# Nanobody substitutions against a bacterial blue (type 1) copper domain-containing protein

Target sequence: MKKIFIPLIASMFFFSTCAKEDENDPENASVSLSDNATTFSVTVSSGKYHLDGSSNPSLKLKRGYVYYFDATDSTTSSHPLLLSSSSSGGNTSGEYTNGVTNSQTENGTLTFQVPSDAPSTLYYVCGNHSGMGGEINISD

Starting nanobody (VHH): QVQLVESGGGLVQAGGSLRLSCAASGSISSFVLSGWYRQAPGKQRELVAAIDKGDNINYADSVKGRFTLSRDNAKNTVYLQMNSLKPEDTAVYYCNVVTRRNYWGQGTQVTVSS

Computed backbone of the complex, before any changes:
């Protein structure tokens, strides 16, 4: 925990531009879960997903990072949340599960660890209702 | 910044029990996920159990029926009760919580001898 001033780590990452917020422990051998994880609070109203209060927003995610769709709010009941190659929703066609935990969640949390080979465009959609969801733009 | 303090690891014979504890410096009931991962030598870190804000608990298939995750919101602590331990449960166990970010404990060794 106080690795913060251990000199060897201090300079070495030379990541000049970032005063990284840190996570703790890099001993995890193959940990792909990034310290820069982002959480979206998901609710449903008026036939749309709201992520952090924005209606059906487009998202920008990065390969190698982990994102959490906290859909534990009761309004998500009957609105199974999934990632998909298709923008349409209303079914699970095109469901994308690589790096995804709890796809089609209602009243739960979907976790997306973005694979290094993820497409540059995916969508989050509702399995029951077309038109609920938004575009996910994925970059390096 | 969340701090995590883990305890409860150790050496135990097969068939035995251990209870891991992880105390968090924030309000654990507000965390998106809280739980444990484990990593055996030469293997990738894997989920053991996690609980979300809605009290949904996910267990790895290899531990279902033997391990129980629970959360004490008043103490900001999550517990892993590990029963019927097997040598293949030997690993370093890491507490994990998710807020806007992932936080990991320092790890506690669990060793199950045959």
């Amino acid at each position: 925990m106080k690795k913060i001033f251990i000199p060897l780590i201090a300079s070495m990452f030379f990541f000049s531009t970032c005063a990284k917020e840190d996570e703790n422990d890099p001993e995890n051998a193959s940990v792909s879960l990034s310290d820069n994880a982002t959480t979206f609070s998901v609710t449903v109203s008026s036939g749309k997903y709201h992520l952090d209060g924005s209606s059906n927003p487009s998202l920008k995610l990065k390969r190698g990072y982990v994102y959490y769709f906290d859909a534990t709010d009761s309004t998500t009941s009957s609105h199974p949340l999934l990632l998909s190659s298709s923008s349409s929703g209303g079914n699970t066609s095109g469901e994308y599960t690589n790096g995804v935990t709890n796809s089609q969640t209602e009243n739960g949390t979907l976790t997306f660890q973005v694979p290094s080979d993820a497409p540059s465009t995916l969508y989050y959609v509702c399995g029951n209702h077309s038109g609920m969801g938004g575009e996910i733009n994925i970059s390096d | 910044q969340v701090q995590l303090v883990e305890s409860g690891g150790g050496l135990v014979q097969a068939g035995g029990s251990l209870r891991l504890s992880c105390a968090a410096s924030g309000s654990i009931s507000s965390f998106v996920l809280s739980g444990w991962y484990r990593q055996a030598p030469g293997k990738q870190r894997e989920l053991v159990a996690a609980i979300d804000k809605g009290d949904n608990i996910n267990y790895a298939d290899s531990v279902k029926g033997r391990f129980t995750l629970s959360r004490d919101n008043a103490k900001n602590t999550v517990y892993l009760q590990m029963n019927s331990l097997k040598p293949e449960d030997t690993a370093v166990y890491y507490c994990n919580v998710v807020t806007r970010r992932n936080y990991w404990g320092q790890g506690t060794q669990v060793t199950v001898s045959s």

The site lay on a bacterial blue (type 1) copper domain-containing protein, across strands bearing A37, T39, Y68, D70, N107, T109, T111 and Q113, and loops bearing D35, T72, T101 and N102. All structures and binding outcomes here came from computer prediction, and none was measured. Both chains are numbered sequentially, without an antibody numbering scheme.

In the starting nanobody, CDR1 residue V32 rested on target T39 and D70. Binder L33, V98 and N102 gathered around target Y68, with N102 also hydrogen bonding to it. From CDR2, D52 lay against target T72 and T109 and hydrogen bonded to the latter, K53 formed a salt bridge with target D70, and N56 hydrogen bonded to the backbone of target N107.

Substitutions always refer to the binder. Each mutant was built on the best design so far and compared with it.

## L33V + D52I

L33V + D52I came out far behind the starting design in the prediction, and the nanobody could not be placed reliably. Valine shortened the CDR1 side chain that had reached target Y68, while isoleucine removed the CDR2 carboxylate bonded to target T109. Either loss could have been responsible.

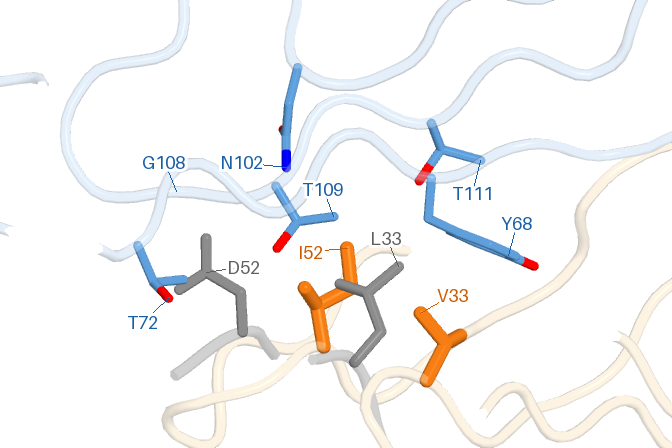
L33V + D52I near target Y68, T72 and T109, with old side chains in gray, new ones in orange and target residues in blue. Each close-up shows one of several predicted models, with close polar atoms joined by dashes; the text goes by what most predictions agree on, which may be fewer bonds.

## V98L

V98L was predicted to weaken binding greatly. In CDR3, V98 had sat against the ring of target Y68, but with leucine no dependable complex emerged. Both residues are hydrophobic, so the position probably needed the compact shape of valine.

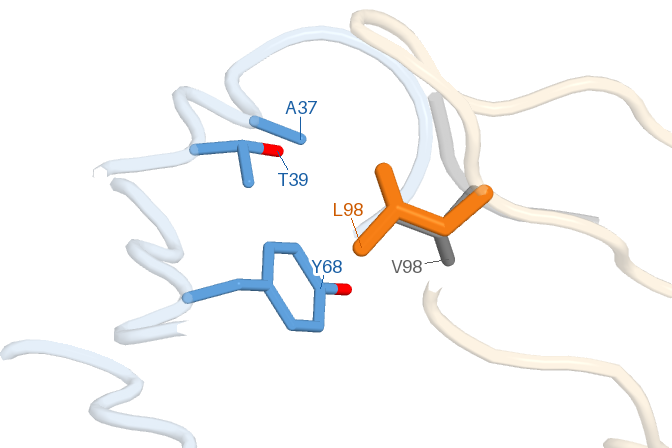
V98L with target A37, T39 and Y68.

## D52S

With D52S, the design fell far behind in the prediction and had no well-defined binding mode. Serine can hydrogen bond, but it is shorter than aspartate and uncharged. It may have been unable to reach target T109 while also lying against target T72.

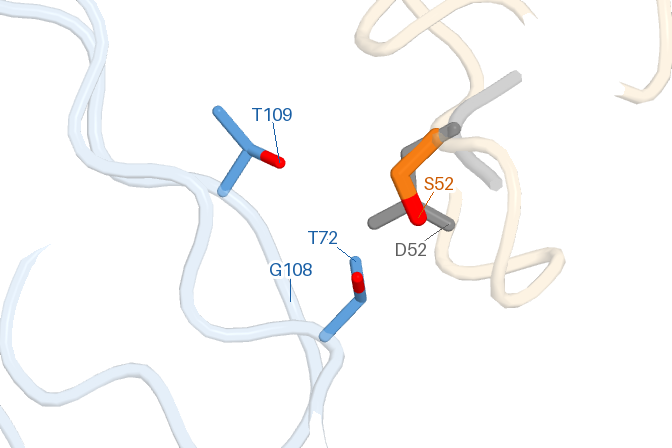
D52S with target T72, G108 and T109.

## G54A

G54A was predicted to strengthen binding and became the best design so far. The CDR2 glycine had only grazed target T72, whereas the alanine methyl group settled against it as the nanobody repositioned. Filling this small gap, and perhaps stiffening the loop, could explain the gain.

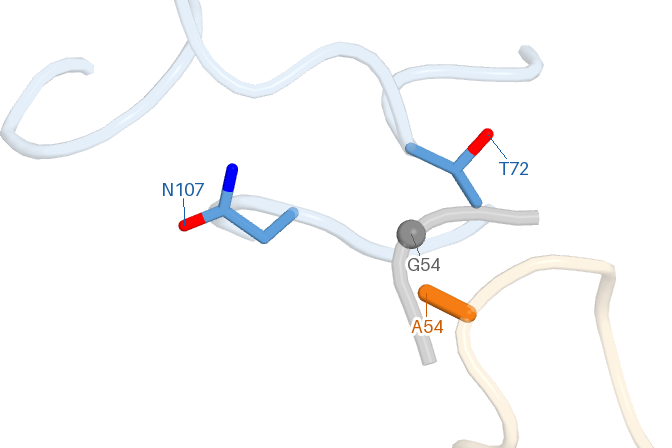
G54A with target T72 and N107.

## A54K

A54K came out behind in the prediction, so alanine stayed. Lysine still lay against target T72, in an altered pose, and no lost contact accounted for the decline. A flexible, positively charged side chain next to binder K53 may have brought costs without finding a partner.

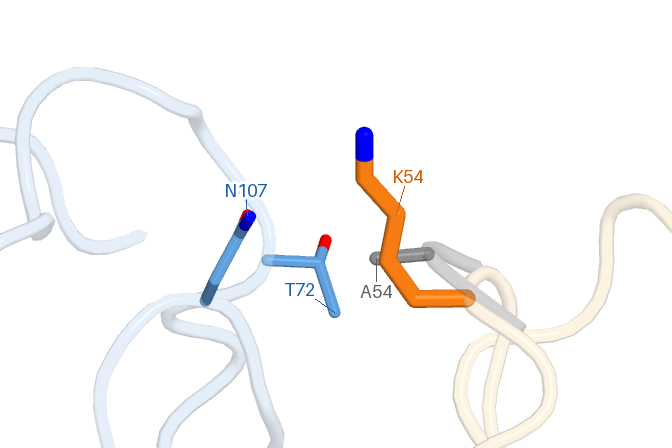
A54K with target T72 and N107.

## K53L + V98W

K53L + V98W was predicted to weaken binding severely, leaving no credible pose. Leucine could not maintain the salt bridge to target D70, and tryptophan put a large ring where even leucine had been poorly tolerated beside target Y68. Crowding at position 98 was a plausible cause, though the two changes were not separated.

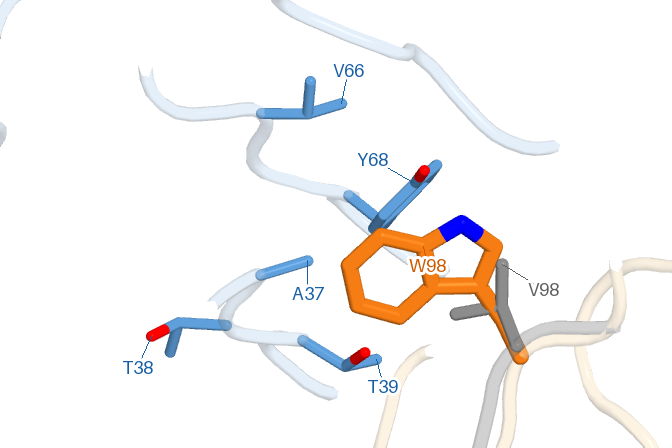
V98W near target A37, T39 and Y68, with the mutant superimposed on the earlier design's pose.

## T99L + R101Y

T99L + R101Y, both in CDR3, came out about level in the prediction and was not carried forward. Position 99 hydrogen bonded to target T39 through its backbone, an interaction that leucine preserved. R101 had brushed target D35 and A37, and tyrosine made similarly faint contact with target D22 and A37. The nanobody moved, and binder N58 lost contact with target N102 at no evident net cost.

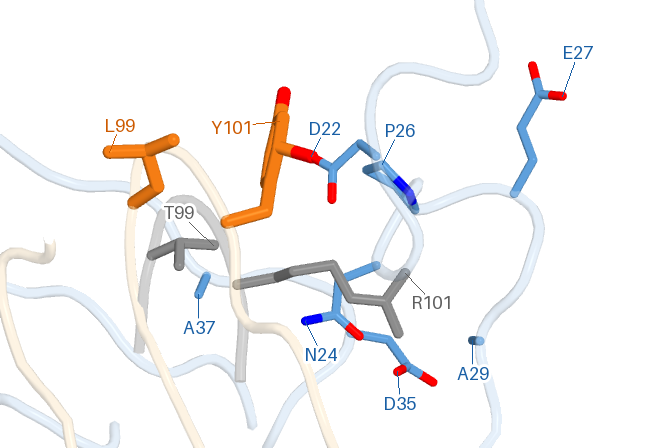
T99L + R101Y with target residues including D22, D35 and A37.

## L33F

L33F was predicted to weaken binding and was dropped. Leucine by now touched target Y68 and T109, and phenylalanine kept both while extending to target T111. In the adjusted pose, binder Y37 and N96 also gained hydrogen bonds to target Y68. These added contacts did not explain the result, although the rigid ring may have forced a poorer overall fit.

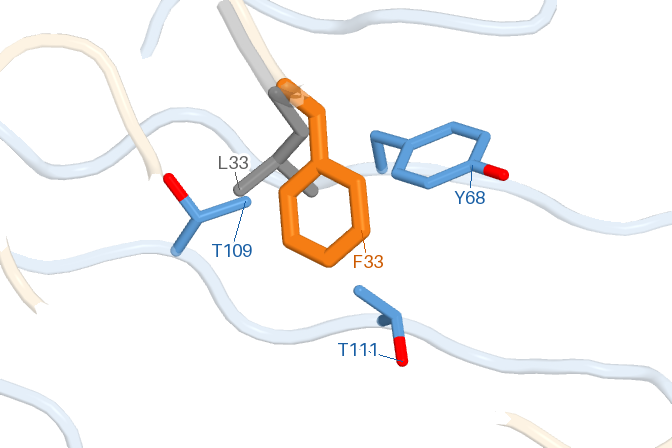
L33F with target Y68, T109 and T111, the old binder superimposed on the new pose.

## L33F + N56S

L33F + N56S came out far behind in the prediction. The pose again changed, with the same phenylalanine contacts and the same new bonds to target Y68. Serine at CDR2 position 56, however, lost the hydrogen bond to the backbone of target N107 and found no lasting replacement. Since L33F alone had cost less, the longer asparagine amide probably mattered.

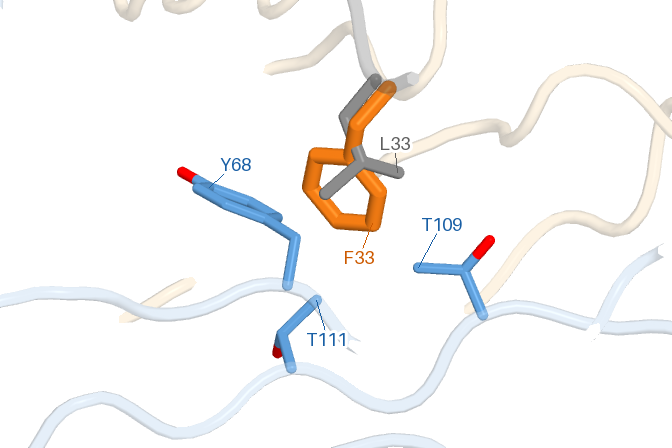
L33F with target Y68, T109 and T111.

## V32D

For V32D, predicted binding was much weaker, and the nanobody's placement became uncertain. Valine had supplied a nonpolar surface against target T39 and D70. Aspartate brought a negative charge close to the target's own carboxylate, so repulsion and the cost of burying a charge were likely explanations.

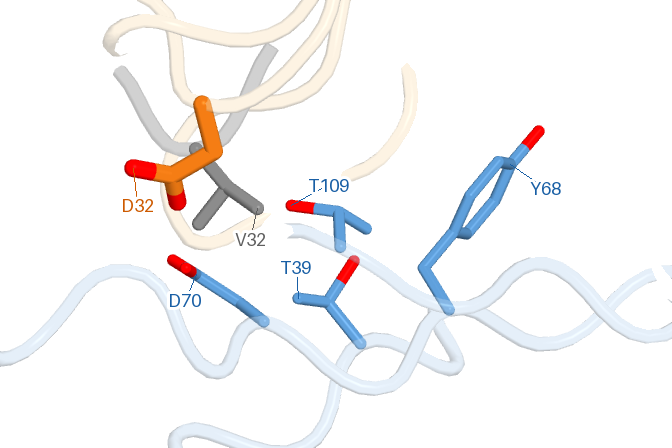
V32D with target T39, Y68, D70 and T109.

## V32A + D52S

V32A + D52S finished far behind in the prediction, without a trustworthy pose. Alanine trimmed the side chain that had covered target T39 and D70. Serine replaced an aspartate that, in the G54A design, bonded to both the backbone and side chain of target T109. D52S had already been very damaging alone, so this mutant said little about alanine at position 32.

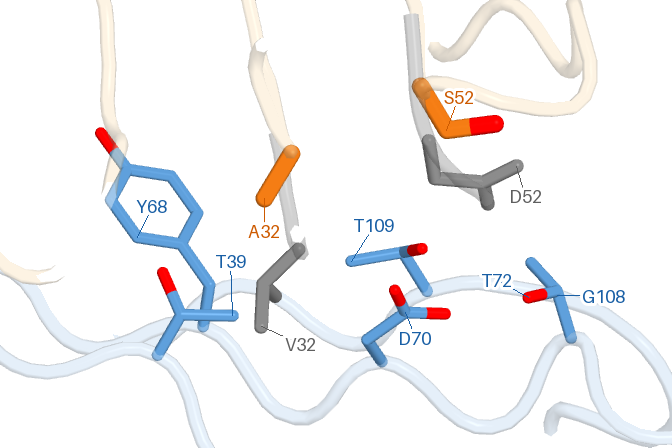
V32A + D52S near target T39, D70, T72 and T109.

## L33V + V98W

L33V + V98W was predicted to weaken binding sharply, and no convincing complex formed. Both original residues had contacted target Y68, with L33 also reaching target T109. Shrinking one while enlarging the other did not compensate, which suggested that the placement of hydrophobic bulk around the tyrosine mattered.

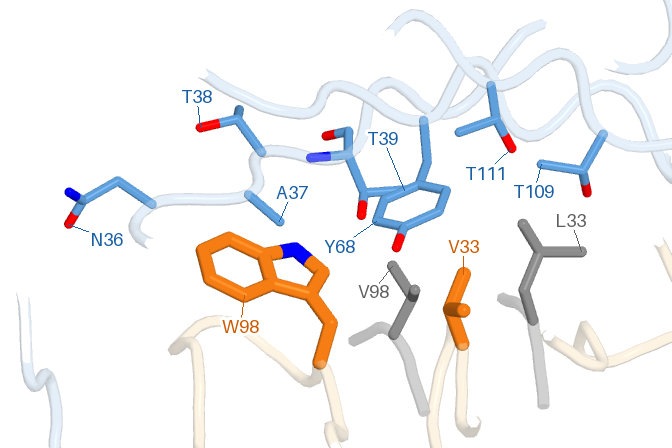
L33V + V98W near target T39, Y68 and T109.

## R100K + Y103M

R100K + Y103M left predicted binding essentially unchanged and was not adopted. R100 had skimmed target A37, T38 and T39, while lysine, in a shifted pose, skimmed only T39. Neither tyrosine nor methionine at position 103 engaged the target consistently. Both CDR3 side chains appeared to be peripheral.

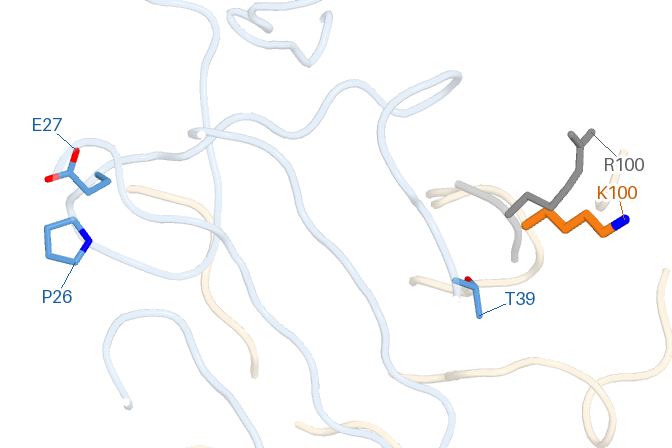
R100K with target P26, E27 and T39.

## K53L + N96M

K53L + N96M came out behind in the prediction and was set aside. The nanobody moved, and leucine lay against target T72 in place of the lysine's salt bridge to target D70. At CDR3 position 96, methionine was as marginal to target Y68 as asparagine had been. The lost charge pair was the likelier cause, though an effect of N96M could not be excluded.

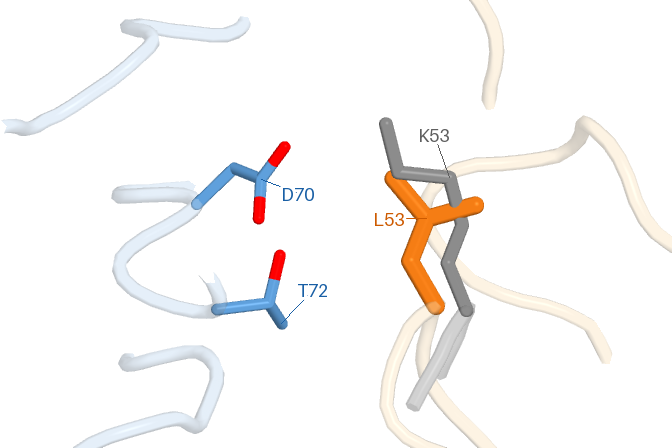
K53L with target D70 and T72, the old binder superimposed on the new pose.

## A54N + N102Q

A54N + N102Q came out ahead in the prediction and became the best design so far. With the nanobody repositioned, N54 kept the contact with target T72 and added hydrogen bonds to the backbone of target T72 and N107. An amide suits such exposed loop backbone because it can both donate and accept hydrogen bonds. Binder Q102, like the asparagine before it, lay against target Y68 and bonded to it. The new contacts pointed to position 54, but neither substitution was tested alone.

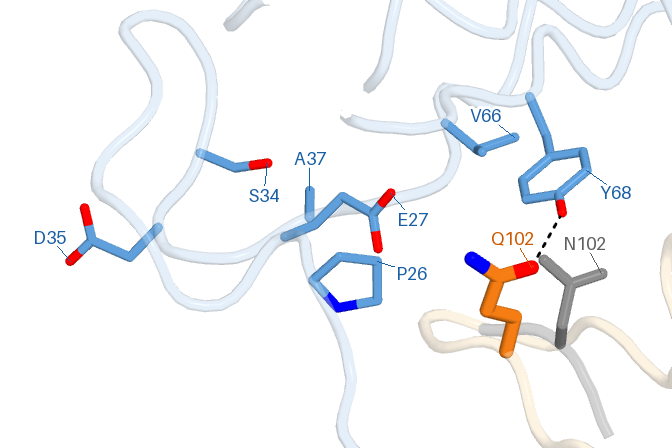
N102Q with target residues including D35, A37 and Y68.

## L33N + D52E

L33N + D52E was predicted to weaken binding greatly and gave no reliable pose. Asparagine put a polar group where leucine had covered target Y68 and T109. Glutamate kept the charge but lengthened a side chain that sat against target T72, and which in the current design lacked its earlier bonds to target T109. Lost hydrophobic contact, crowding or both could have contributed.

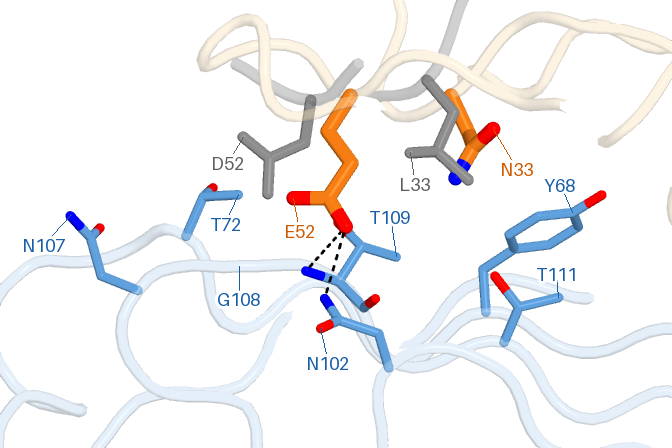
L33N + D52E near target Y68, T72 and T109.

## S34M + N58L

S34M + N58L was predicted to strengthen binding, and both substitutions were carried forward. CDR1 position 34 had no persistent target contact as either residue. In CDR2, L58 met target T101 and N102 as asparagine had, but offered a nonpolar surface suited to the threonine methyl group. As the pose adjusted, binder Y37 gained a hydrogen bond to target Y68, and D52 recovered its bonding to target T109. The benefit could have come from the leucine, from an indirect effect of the methionine, or from both.

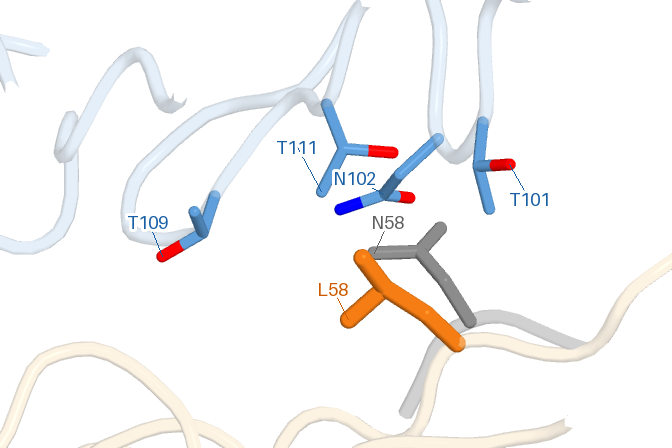
N58L with target T101, N102, T109 and T111, the old binder superimposed on the new pose.

## N54L + R100Q

N54L + R100Q came out roughly even in the prediction, so the best design so far stood. Leucine lay against target T72 and N107 without the asparagine's backbone hydrogen bonds, and the accompanying movement cost D52 its bonds to target T109. Q100, much like arginine, stayed at the fringe near target T38 and T39. Nonpolar contact may have offset the lost bonds, suggesting that position 54 did not strictly require an amide.

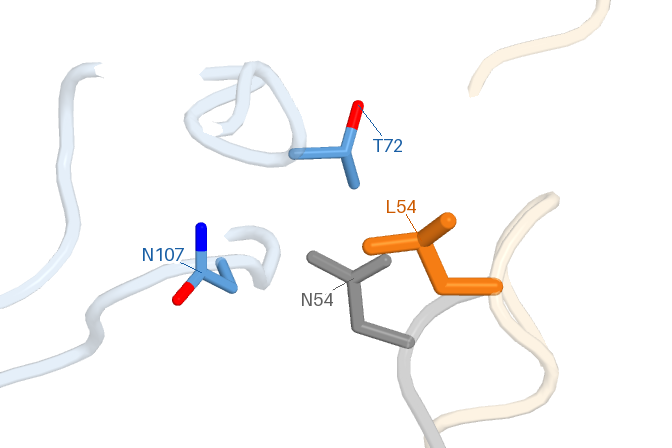
N54L with target T72 and N107.

## Final design

The best design overall carried S34M + G54N + N58L + N102Q relative to the start. It came out far ahead of the starting nanobody in the prediction, with a confidently modelled interface.

Final sequence: QVQLVESGGGLVQAGGSLRLSCAASGSISSFVLMGWYRQAPGKQRELVAAIDKNDNILYADSVKGRFTLSRDNAKNTVYLQMNSLKPEDTAVYYCNVVTRRQYWGQGTQVTVSS

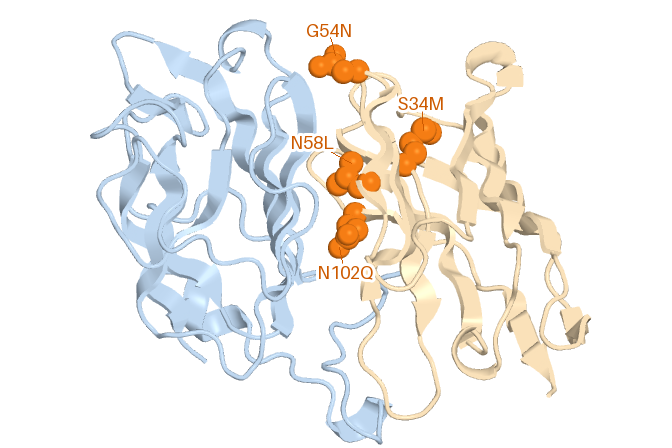
The whole final complex, with the target in pale blue, the binder in pale orange and side chains that differ from the start as orange spheres.

## What the target wants from a binder

The predictions favored a closely fitted group around target Y68: leucine at binder position 33, valine at 98, and hydrogen bonds from Y37 and an amide at 102. Beside it, they favored valine at 32 against target T39 and D70.

In CDR2, they favored aspartate at 52 by target T72 and T109, and asparagine at 56 for the backbone of target N107. Lysine was preferred to leucine at 53, although its salt bridge was not among the final contacts. Position 54 did well with an uncharged side chain against target T72, whether alanine, asparagine or leucine. Leucine at 58, facing target T101 and N102, was favored together with methionine at 34.

The framework completed the modelled interface, with L47 against target T101, Q44 and the R45 backbone bonded to target Q113, and W104 bonded to target D35. These positions were not varied. Binder positions 99, 100, 101 and 103 tolerated the replacements tried.

The predictions argued against extra bulk at 33 or 98, a negative charge at 32, lysine at 54, and shortening 52 or 56 to serine. Added contacts alone did not ensure stronger predicted binding.